# Tuning an antibody against a bacterial NIPSNAP protein

The target is a bacterial NIPSNAP domain-containing protein, possibly a single domain of it. The site is a helical surface where hydrophobic and aromatic side chains lie among lysines and glutamates.

Target sequence: MSIARVTMVEYKEEGTMEILEKVYGEYRDEWFPNLEQVINIKTGPTTAISIALYPSFEEAEKNLAGRDKMVKVLEPHIKEQFYYEG

The binder is an antibody Fv, made of heavy-chain (HC) and light-chain (LC) variable domains.

Starting design: VH: EVQLVQSGAEVKKPGESLKISCKGSGYSNSVYTIGWVRQMPGKGLEWMGMILPVVGDTRYSPSFQGQVTISADKSITTAYLQWSSLKASDTAMYYCARKDFSSPDDVFDPWGQGTLVTVSS VL: DIVMTQTPLSSPVTLGQPASISCRSSQSLVKGDGNTYLSWLQQRPGQPPRLLIYKASNRASGVPDRFSGSGAGTDFTLKISRVEAEDVGVYYCMQDRNLRNTFGGGTKVEIK

The two are predicted to dock like this:
Amino acid sequence: MSIARVTMVEYKEEGTMEILEKVYGEYRDEWFPNLEQVINIKTGPTTAISIALYPSFEEAEKNLAGRDKMVKVLEPHIKEQFYYEG
Amino acid sequence: EVQLVQSGAEVKKPGESLKISCKGSGYSNSVYTIGWVRQMPGKGLEWMGMILPVVGDTRYSPSFQGQVTISADKSITTAYLQWSSLKASDTAMYYCARKDFSSPDDVFDPWGQGTLVTVSS
Amino acid sequence: DIVMTQTPLSSPVTLGQPASISCRSSQSLVKGDGNTYLSWLQQRPGQPPRLLIYKASNRASGVPDRFSGSGAGTDFTLKISRVEAEDVGVYYCMQDRNLRNTFGGGTKVEIK
């Protein structure tokens, strides 16, 4: 049974989501092995919801290093962010 | 306008170390990659590897893995290519190029002017 | 790694006549966004590489409209409609589909 990691984010400026998609597209296979699916939903000019699916909590834990790299890419651009797992 | 300025030509002997640089024009964008390309005398272009300076993530082409080190100092918008022990076969022109993830074109542009490295006894 | 194969190796051309350069990739260069990640570079004698064409068919800024790119998937062509003296040099295709960019072997364009 897959687990989901849901991120709700507000960015400081428009256009950040496009940068995220480019970096993600370049690095997905290296930074996020075993990611089953990701769904990115633009909810406003500077707001989004991201849903990442993994096979289990153990597999999601293997991607913490890659997640930390993505966070460093986005950190200067994030105004507010919330997480949920289930 | 972004420019890449590379360090000057080098004349070295086999076994010596070397670190060459590629400096951005002072404009800083935290989401970009710098690639390094080798051109041996009379030969074509060879991709060596790249770095994403914001996190320090590197990727090497297989023939260059373990042969060189790519690094960056994001505080001065500079990337580096270095050898711990040069060989005569390292004699070549070396170029850097920048891909800006905030650019809609999503391409390696601009290119540096090149650094000629000559390794001979 | 994606292998890029360029033909011909040399293209001697009469001034004012067209030139055509082919590039083939070992895999599709199309990404999920529908774009084809193939670039053409020009290297004039003694100069660094210069971007001519990106995403298979888009001319870079300042590139004359006598240069055009075409193709999708795995087969690509760079055309120069009327070769000028300043077009002498070596032309490379380059794939930017993944983190392990690769070049074609190059095609030398020269005036005969």
């Amino acid at each position: 049974m897959s687990i989901a990691r849901v991120t709700m984010v507000e960015y400081k400026e428009e256009g950040t989501m496009e940068i995220l998609e480019k970096v993600y597209g370049e690095y997905r296979d290296e930074w996020f092995p075993n990611l089953e699916q990701v769904i990115n939903i633009k909810t406003g000019p500077t707001t989004a919801i991201s849903i990442a699916l993994y096979p289990s909590f153990e597999e999601a834990e293997k991607n913490l290093a890659g997640r930390d790299k993505m966070v460093k890419v986005l950190e200067p651009h994030i105004k507010e962010q919330f997480y949920y797992e289930g | 306008e972004v420019q890449l300025v590379q360090s000057g030509a080098e004349v070295k002997k086999p076994g010596e170390s070397l670190k060459i640089s590629c400096k951005g024009s002072g404009y800083s964008n935290s989401v970009y990659t710098i690639g390094w390309v080798r051109q041996m005398p009379g030969k074509g272009l060879e991709w060596m590897g790249m770095i994403l300076p914001v996190v320090g993530d590197t990727r090497y082409s297989p023939s260059f893995q373990g042969q060189v080190t790519i690094s960056a100092d994001k505080s001065i918008t500079t990337a580096y290519l270095q050898w711990s022990s040069l060989k005569a076969s390292d004699t070549a022109m070396y170029y850097c190029a920048r891909k800006d993830f905030s650019s809609p074109d999503d391409v390696f542009d601009p290119w540096g002017q090149g650094t000629l490295v000559t390794v001979s006894s | 790694d994606i292998v890029m194969t360029q033909t011909p190796l040399s293209s001697p051309v009469t001034l004012g006549q067209p030139a055509s350069i082919s590039c083939r990739s070992s895999q599709s260069l199309v990404k999920g966004d529908g774009n084809t990640y193939l670039s053409w570079l020009q290297q004039r004698p003694g100069q660094p590489p210069r971007l001519l064409i990106y995403k298979a068919s888009n001319r870079a800024s300042g590139v004359p409209d006598r240069f055009s790119g075409s193709g999708a998937g795995t087969d690509f062509t760079l055309k120069i409609s009327r070769v000028e003296a300043e077009d002498v040099g070596v032309y490379y295709c380059m794939q930017d589909r993944n983190l392990r960019n690769t070049f074609g072997g190059g095609t030398k364009v020269e005036i005969k």

Numbering runs sequentially along each chain, and residues without an HC or LC prefix belong to the target. All structures and outcomes here come from computation, not from laboratory measurement. Each mutant is compared with the baseline, the best design so far.

## 1. What do HC F101D and HC S103R do?

In the CDR-H3 loop, HC F101 rests against target K22, V23 and E26, and both it and HC S103 form backbone hydrogen bonds with K22. Computed binding drops sharply, and no reliable pose emerges. Replacing a ring with a negative charge beside E26 is a plausible cause, though the arginine may contribute.

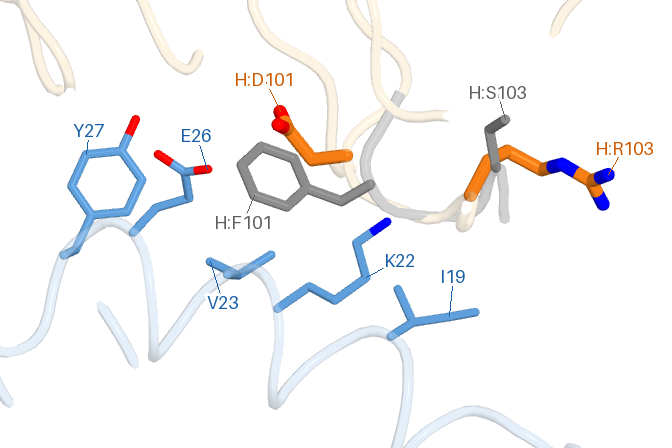
HC F101D and HC S103R near target K22, V23 and E26, with old side chains gray, new ones orange and target residues blue. Each close-up shows one of several predicted models, with close polar atoms joined by dashes; a bond that most other predictions lack is treated as absent in the text.

## 2. How do HC V31I, HC K99P and HC F101W fare?

HC V31, in CDR-H1, touches target I19 and V73. In CDR-H3, HC K99 forms a salt bridge with E26, which HC F101 also contacts. The mutant ranks lower, and its placement is uncertain. Proline cannot keep the charge pair, and tryptophan may be too bulky.

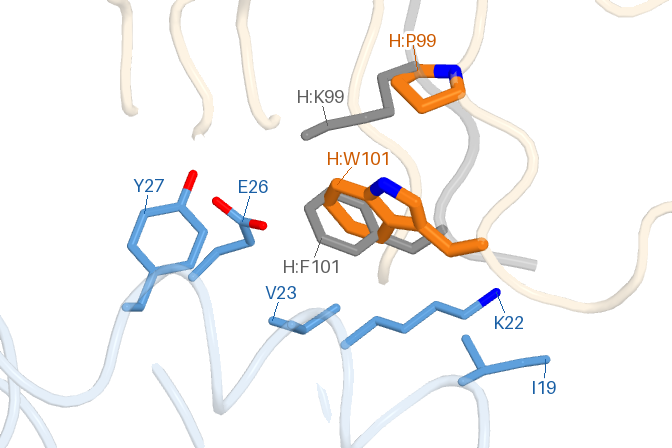
HC F101W and HC K99P beside target K22, V23 and E26.

## 3. What happens with HC R59F and HC S102F?

HC R59, in CDR-H2, pairs with target E30, while HC S102 touches I19. Computed binding is essentially unchanged, so the baseline stays. HC F59 lies against Y27 and E30, and HC F102 against I19 and H77. These gains may offset losing the salt bridge and some packing nearby.

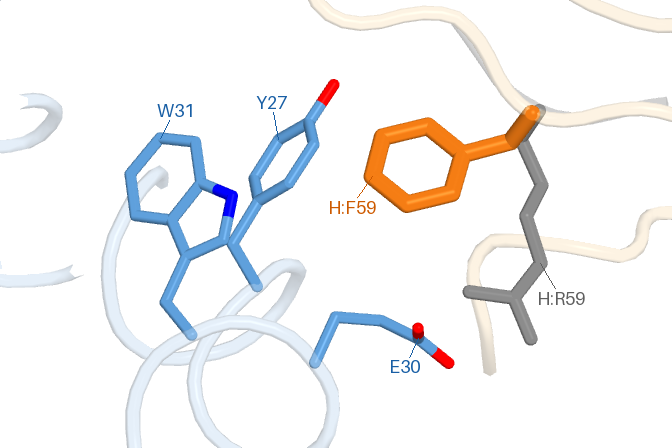
HC R59F with target Y27, E30 and W31.

## 4. What about HC L52Y with HC F101H?

HC L52, in CDR-H2, nestles against target Y27 and W31, while HC F101 covers V23 and its neighbours. The modelled interface deteriorates, leaving no dependable pose. Tyrosine may crowd the aromatic pair, and histidine offers less hydrophobic surface than phenylalanine.

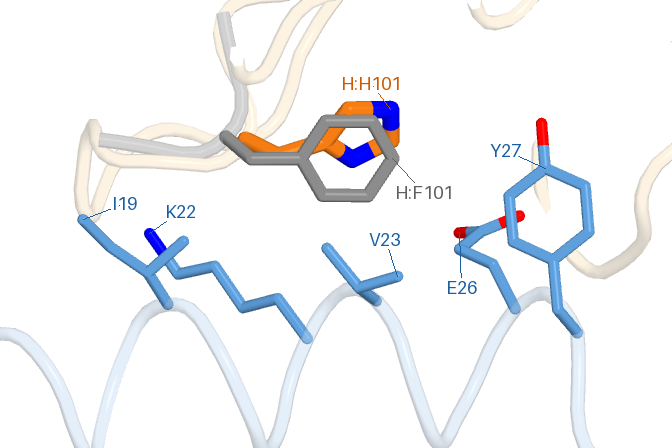
HC F101H overlaid on the baseline pose, near target K22, V23 and E26.

## 5. Where do HC F101V, HC S103Y and LC L99P lead?

Both HC positions contact target K22, and LC L99, in CDR-L3, leans on E26 and Y27. This mutant is expected to be a much weaker binder. It cannot be placed with confidence, but valine and proline could strip packing from around E26.

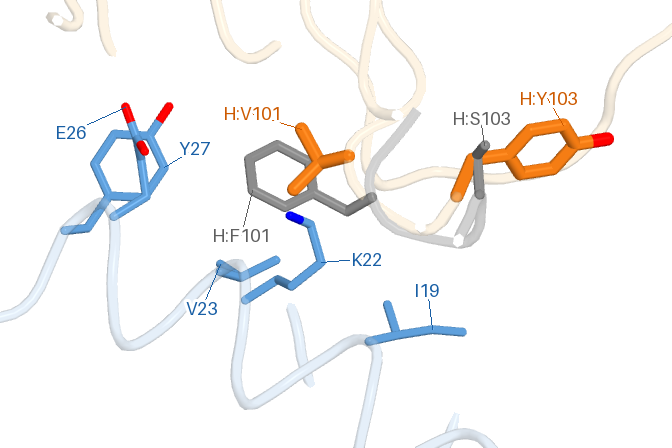
HC F101V and HC S103Y near target K22, V23 and E26.

## 6. What follows from HC M50F and HC V55D?

Within CDR-H2, HC M50 has no consistent target contact, whereas HC V55 touches W31, K69 and K72. The pair ranks far lower and yields no trustworthy pose. Despite the nearby lysines, burying aspartate against W31 may be costly, or the phenylalanine may distort the loop.

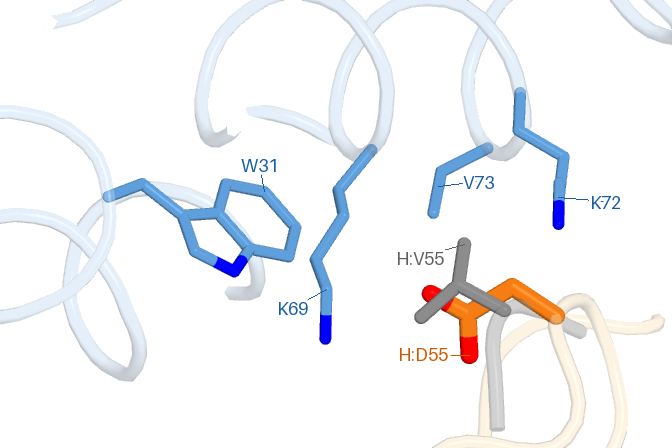
HC V55D among target W31, K69, K72 and V73.

## 7. How do HC V31I, HC V54D and HC G56S compare?

HC V31 touches target I19 and V73. In CDR-H2, HC V54 also meets V73, and HC G56 has no regular partner. Computed binding goes up, making this the new baseline.

HC I31 now contacts V73 and H77, HC D54 only grazes V73, and HC S56 remains unpartnered. Isoleucine's longer reach may help, as may an acid near the target's lysines, but no mutation is tested alone.

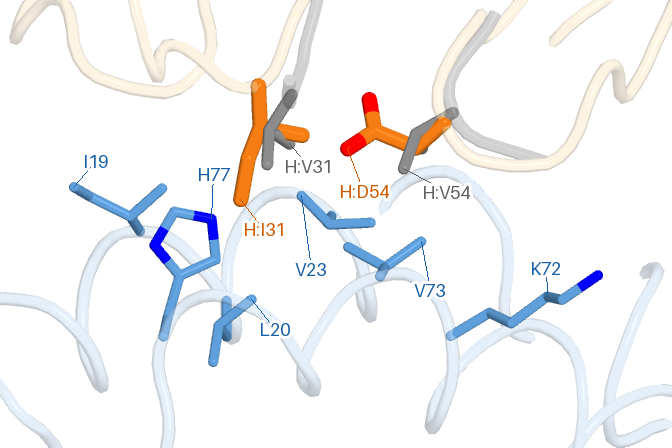
HC V31I and HC V54D with target I19, K72, V73 and H77.

## 8. What comes of HC N29D, HC S103Y and HC P104A?

HC N29, in CDR-H1, brushes target H77. HC S103 makes a backbone hydrogen bond with K22, which HC P104 only skims. The trio is predicted to diminish binding. Those contacts survive, but hydrogen bonds from HC D57 to W31 and HC F101 to K22 disappear, perhaps because the loops shift.

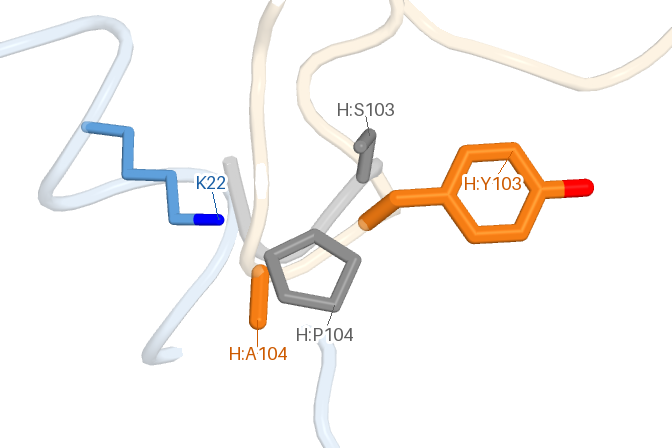
HC S103Y and HC P104A beside target K22.

## 9. What do HC N29F, HC L52D and HC F101W change?

HC N29 lightly touches target H77, HC L52 sits against Y27 and W31, and HC F101 covers K22, V23 and E26. Computed binding falls steeply, with no credible pose. Aspartate is probably a poor partner for two aromatic rings, although the other mutations may share the blame.

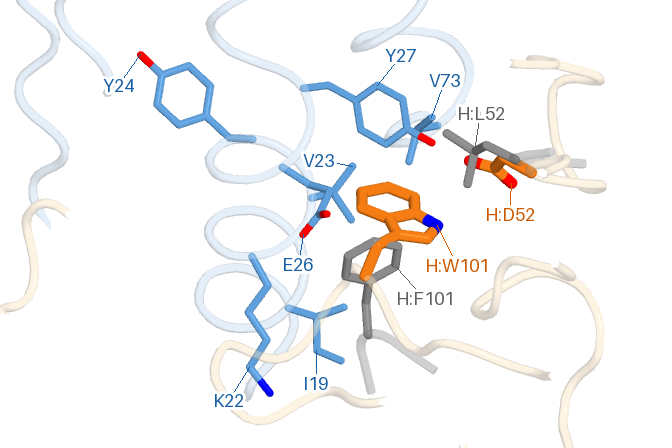
HC F101W and HC L52D overlaid on the baseline pose, near target V23, E26 and Y27.

## 10. How does HC P104A combine with LC A60F?

HC P104 skims target K22, while LC A60, in CDR-L2, makes no lasting contact. The mutant ranks lower. Neither replacement gains a partner, and HC S102 regains I19, so the contacts do not explain the result. Proline may help hold CDR-H3 in shape.

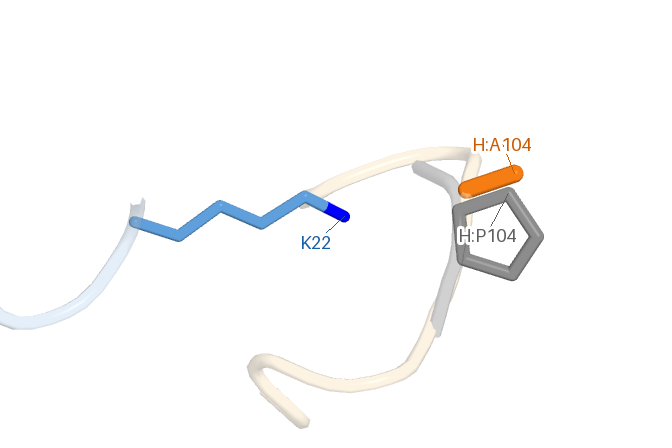
HC P104A next to target K22.

## 11. What is the effect of HC F101L and HC P104D?

HC F101 spans target K22, V23 and E26, with HC P104 at the fringe of K22. The result is expected to be a weaker binder. HC D104 gains a salt bridge to K22, but HC L101 keeps only V23 and E26. The new charge pair apparently cannot make up for losing the ring and the proline.

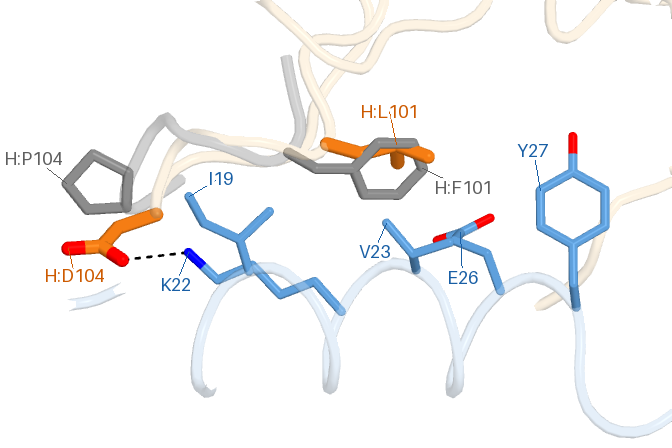
HC F101L and HC P104D with target K22, V23 and E26.

## 12. How do HC S103D, HC P104S and LC A60F play out?

HC S103 hydrogen-bonds with target K22, HC P104 grazes it, and LC A60 has no stable partner. The modelled interface deteriorates. HC D103 keeps the backbone bond and HC D106 gains a salt bridge to K22, but HC D57 loses its hydrogen bond to W31. A looser CDR-H3 could again be involved.

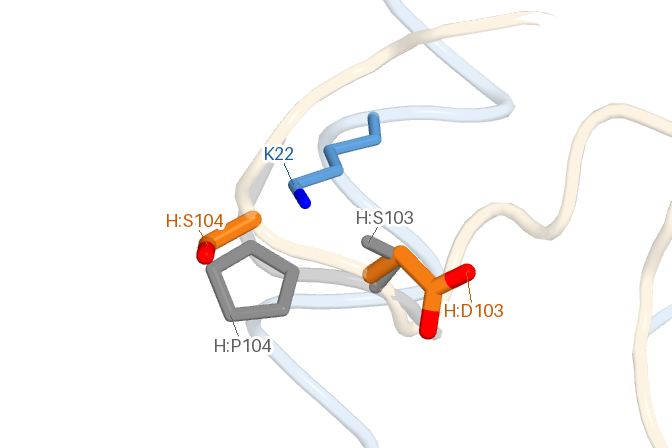
HC S103D and HC P104S beside target K22.

## 13. What about HC K99R with HC F101Y?

HC K99 pairs with target E26, and HC F101 lies across K22, V23 and E26. Computed binding goes down. Both replacements preserve these contacts, leaving the cause unclear. This patch may be sensitive to small differences in shape or polarity.

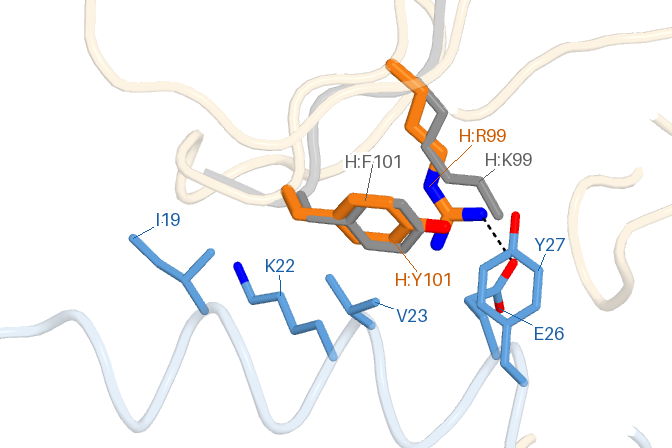
HC F101Y and HC K99R near target K22, V23 and E26.

## 14. Where do HC D54V and HC P104S land?

HC D54 and HC P104 make only glancing contact with target V73 and K22, respectively. The pair ranks lower. The restored valine merely brushes K72 and V73, and HC F101 loses its backbone bond to K22. Removing either the acid or the proline's stiffness could be responsible.

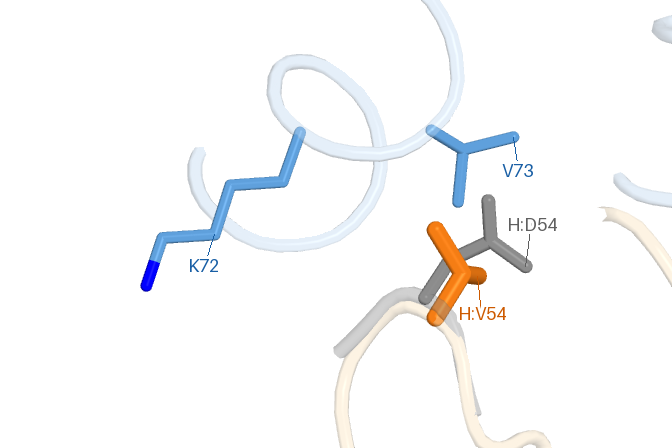
HC D54V with target K72 and V73.

## 15. What do LC A60F and LC N101P do together?

Neither LC A60 nor LC N101, in CDR-L3, consistently touches the target. The modelled interface improves, and both mutations join the baseline.

The new residues also lack steady contacts. However, HC R59 now meets Y27, HC S102 meets I19, and HC D106 trades packing for a salt bridge with K22. LC D96 no longer sits close to the similarly charged E26. The benefit is probably indirect, perhaps through proline shaping CDR-L3.

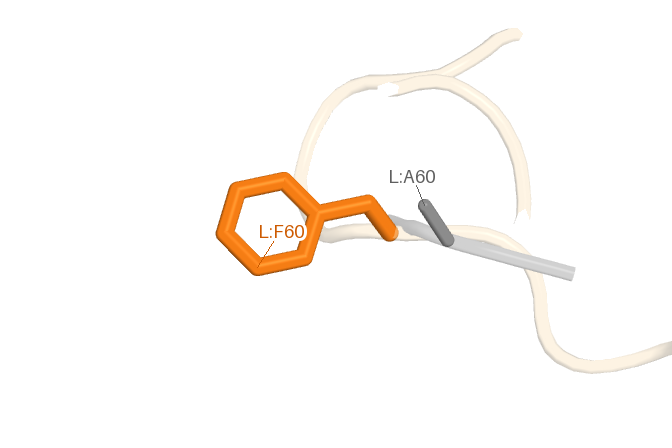
LC A60F, with no target residue near enough to draw.

## 16. How do HC V55A and HC D106P fare?

HC V55 touches target W31, K69 and K72, while HC D106, in CDR-H3, pairs with K22. The mutations are predicted to boost binding, and both are kept.

HC A55 retains W31 and K69, HC P106 rests on K22, and new packing joins HC I31 to I19 and HC D57 to K69. A closer fit and a stiffer loop may outweigh the losses, which include the K22 salt bridge and another between LC K31 and E26.

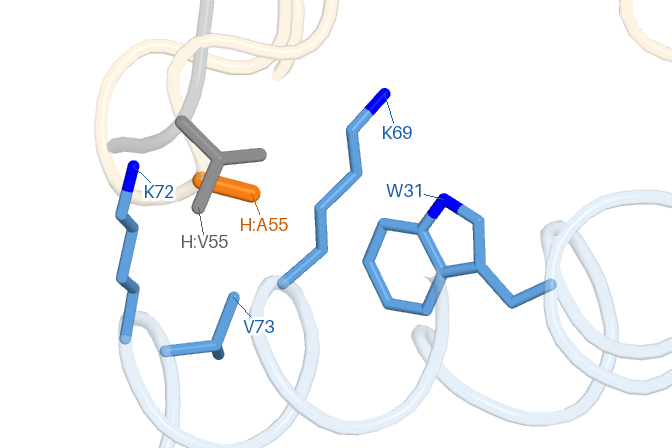
HC V55A among target W31, K69, K72 and V73.

## What does this target want?

The best design is mutant 16, carrying HC V31I, HC V54D, HC V55A, HC G56S, HC D106P, LC A60F and LC N101P. It ranks far higher than the start, with moderate confidence in its predicted interface.

Final design: VH: EVQLVQSGAEVKKPGESLKISCKGSGYSNSIYTIGWVRQMPGKGLEWMGMILPDASDTRYSPSFQGQVTISADKSITTAYLQWSSLKASDTAMYYCARKDFSSPDPVFDPWGQGTLVTVSS VL: DIVMTQTPLSSPVTLGQPASISCRSSQSLVKGDGNTYLSWLQQRPGQPPRLLIYKASNRFSGVPDRFSGSGAGTDFTLKISRVEAEDVGVYYCMQDRNLRPTFGGGTKVEIK

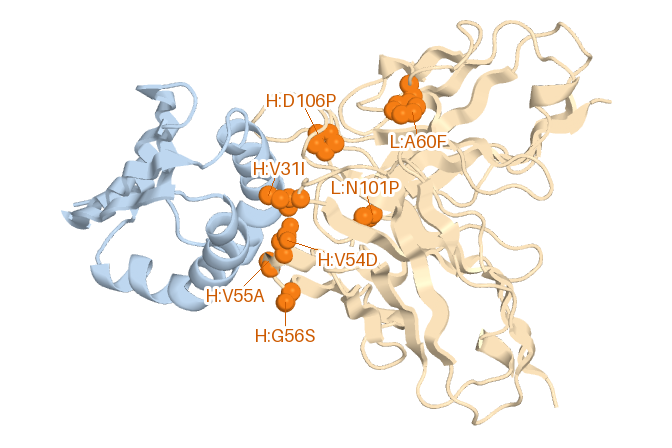
The final complex, with the target pale blue, the binder pale orange and side chains that differ from the start as orange spheres.

The predictions favor a hydrophobic centre: HC F101 across target K22, V23 and E26, HC L52 against Y27 and W31, and LC L99 over E26, Y27 and E30. Alongside, aliphatic HC I31 reaches I19, V73 and H77, and small HC A55 fits against W31 and K69.

They also favor matched charges around that centre: HC K99 with E26, HC R59 with E30, and HC D57 with K69. Prolines at HC 104, HC 106 and LC 101 may support the loops.

Mutations always came in groups, so the cautions are tentative. Every mutant replacing HC F101 or HC P104 ranks lower, as do those altering HC L52, HC K99 or HC S103, or putting aspartate at HC 55. The predictions favor keeping those five residues, leaving HC 55 uncharged, and not giving up central packing for an extra salt bridge.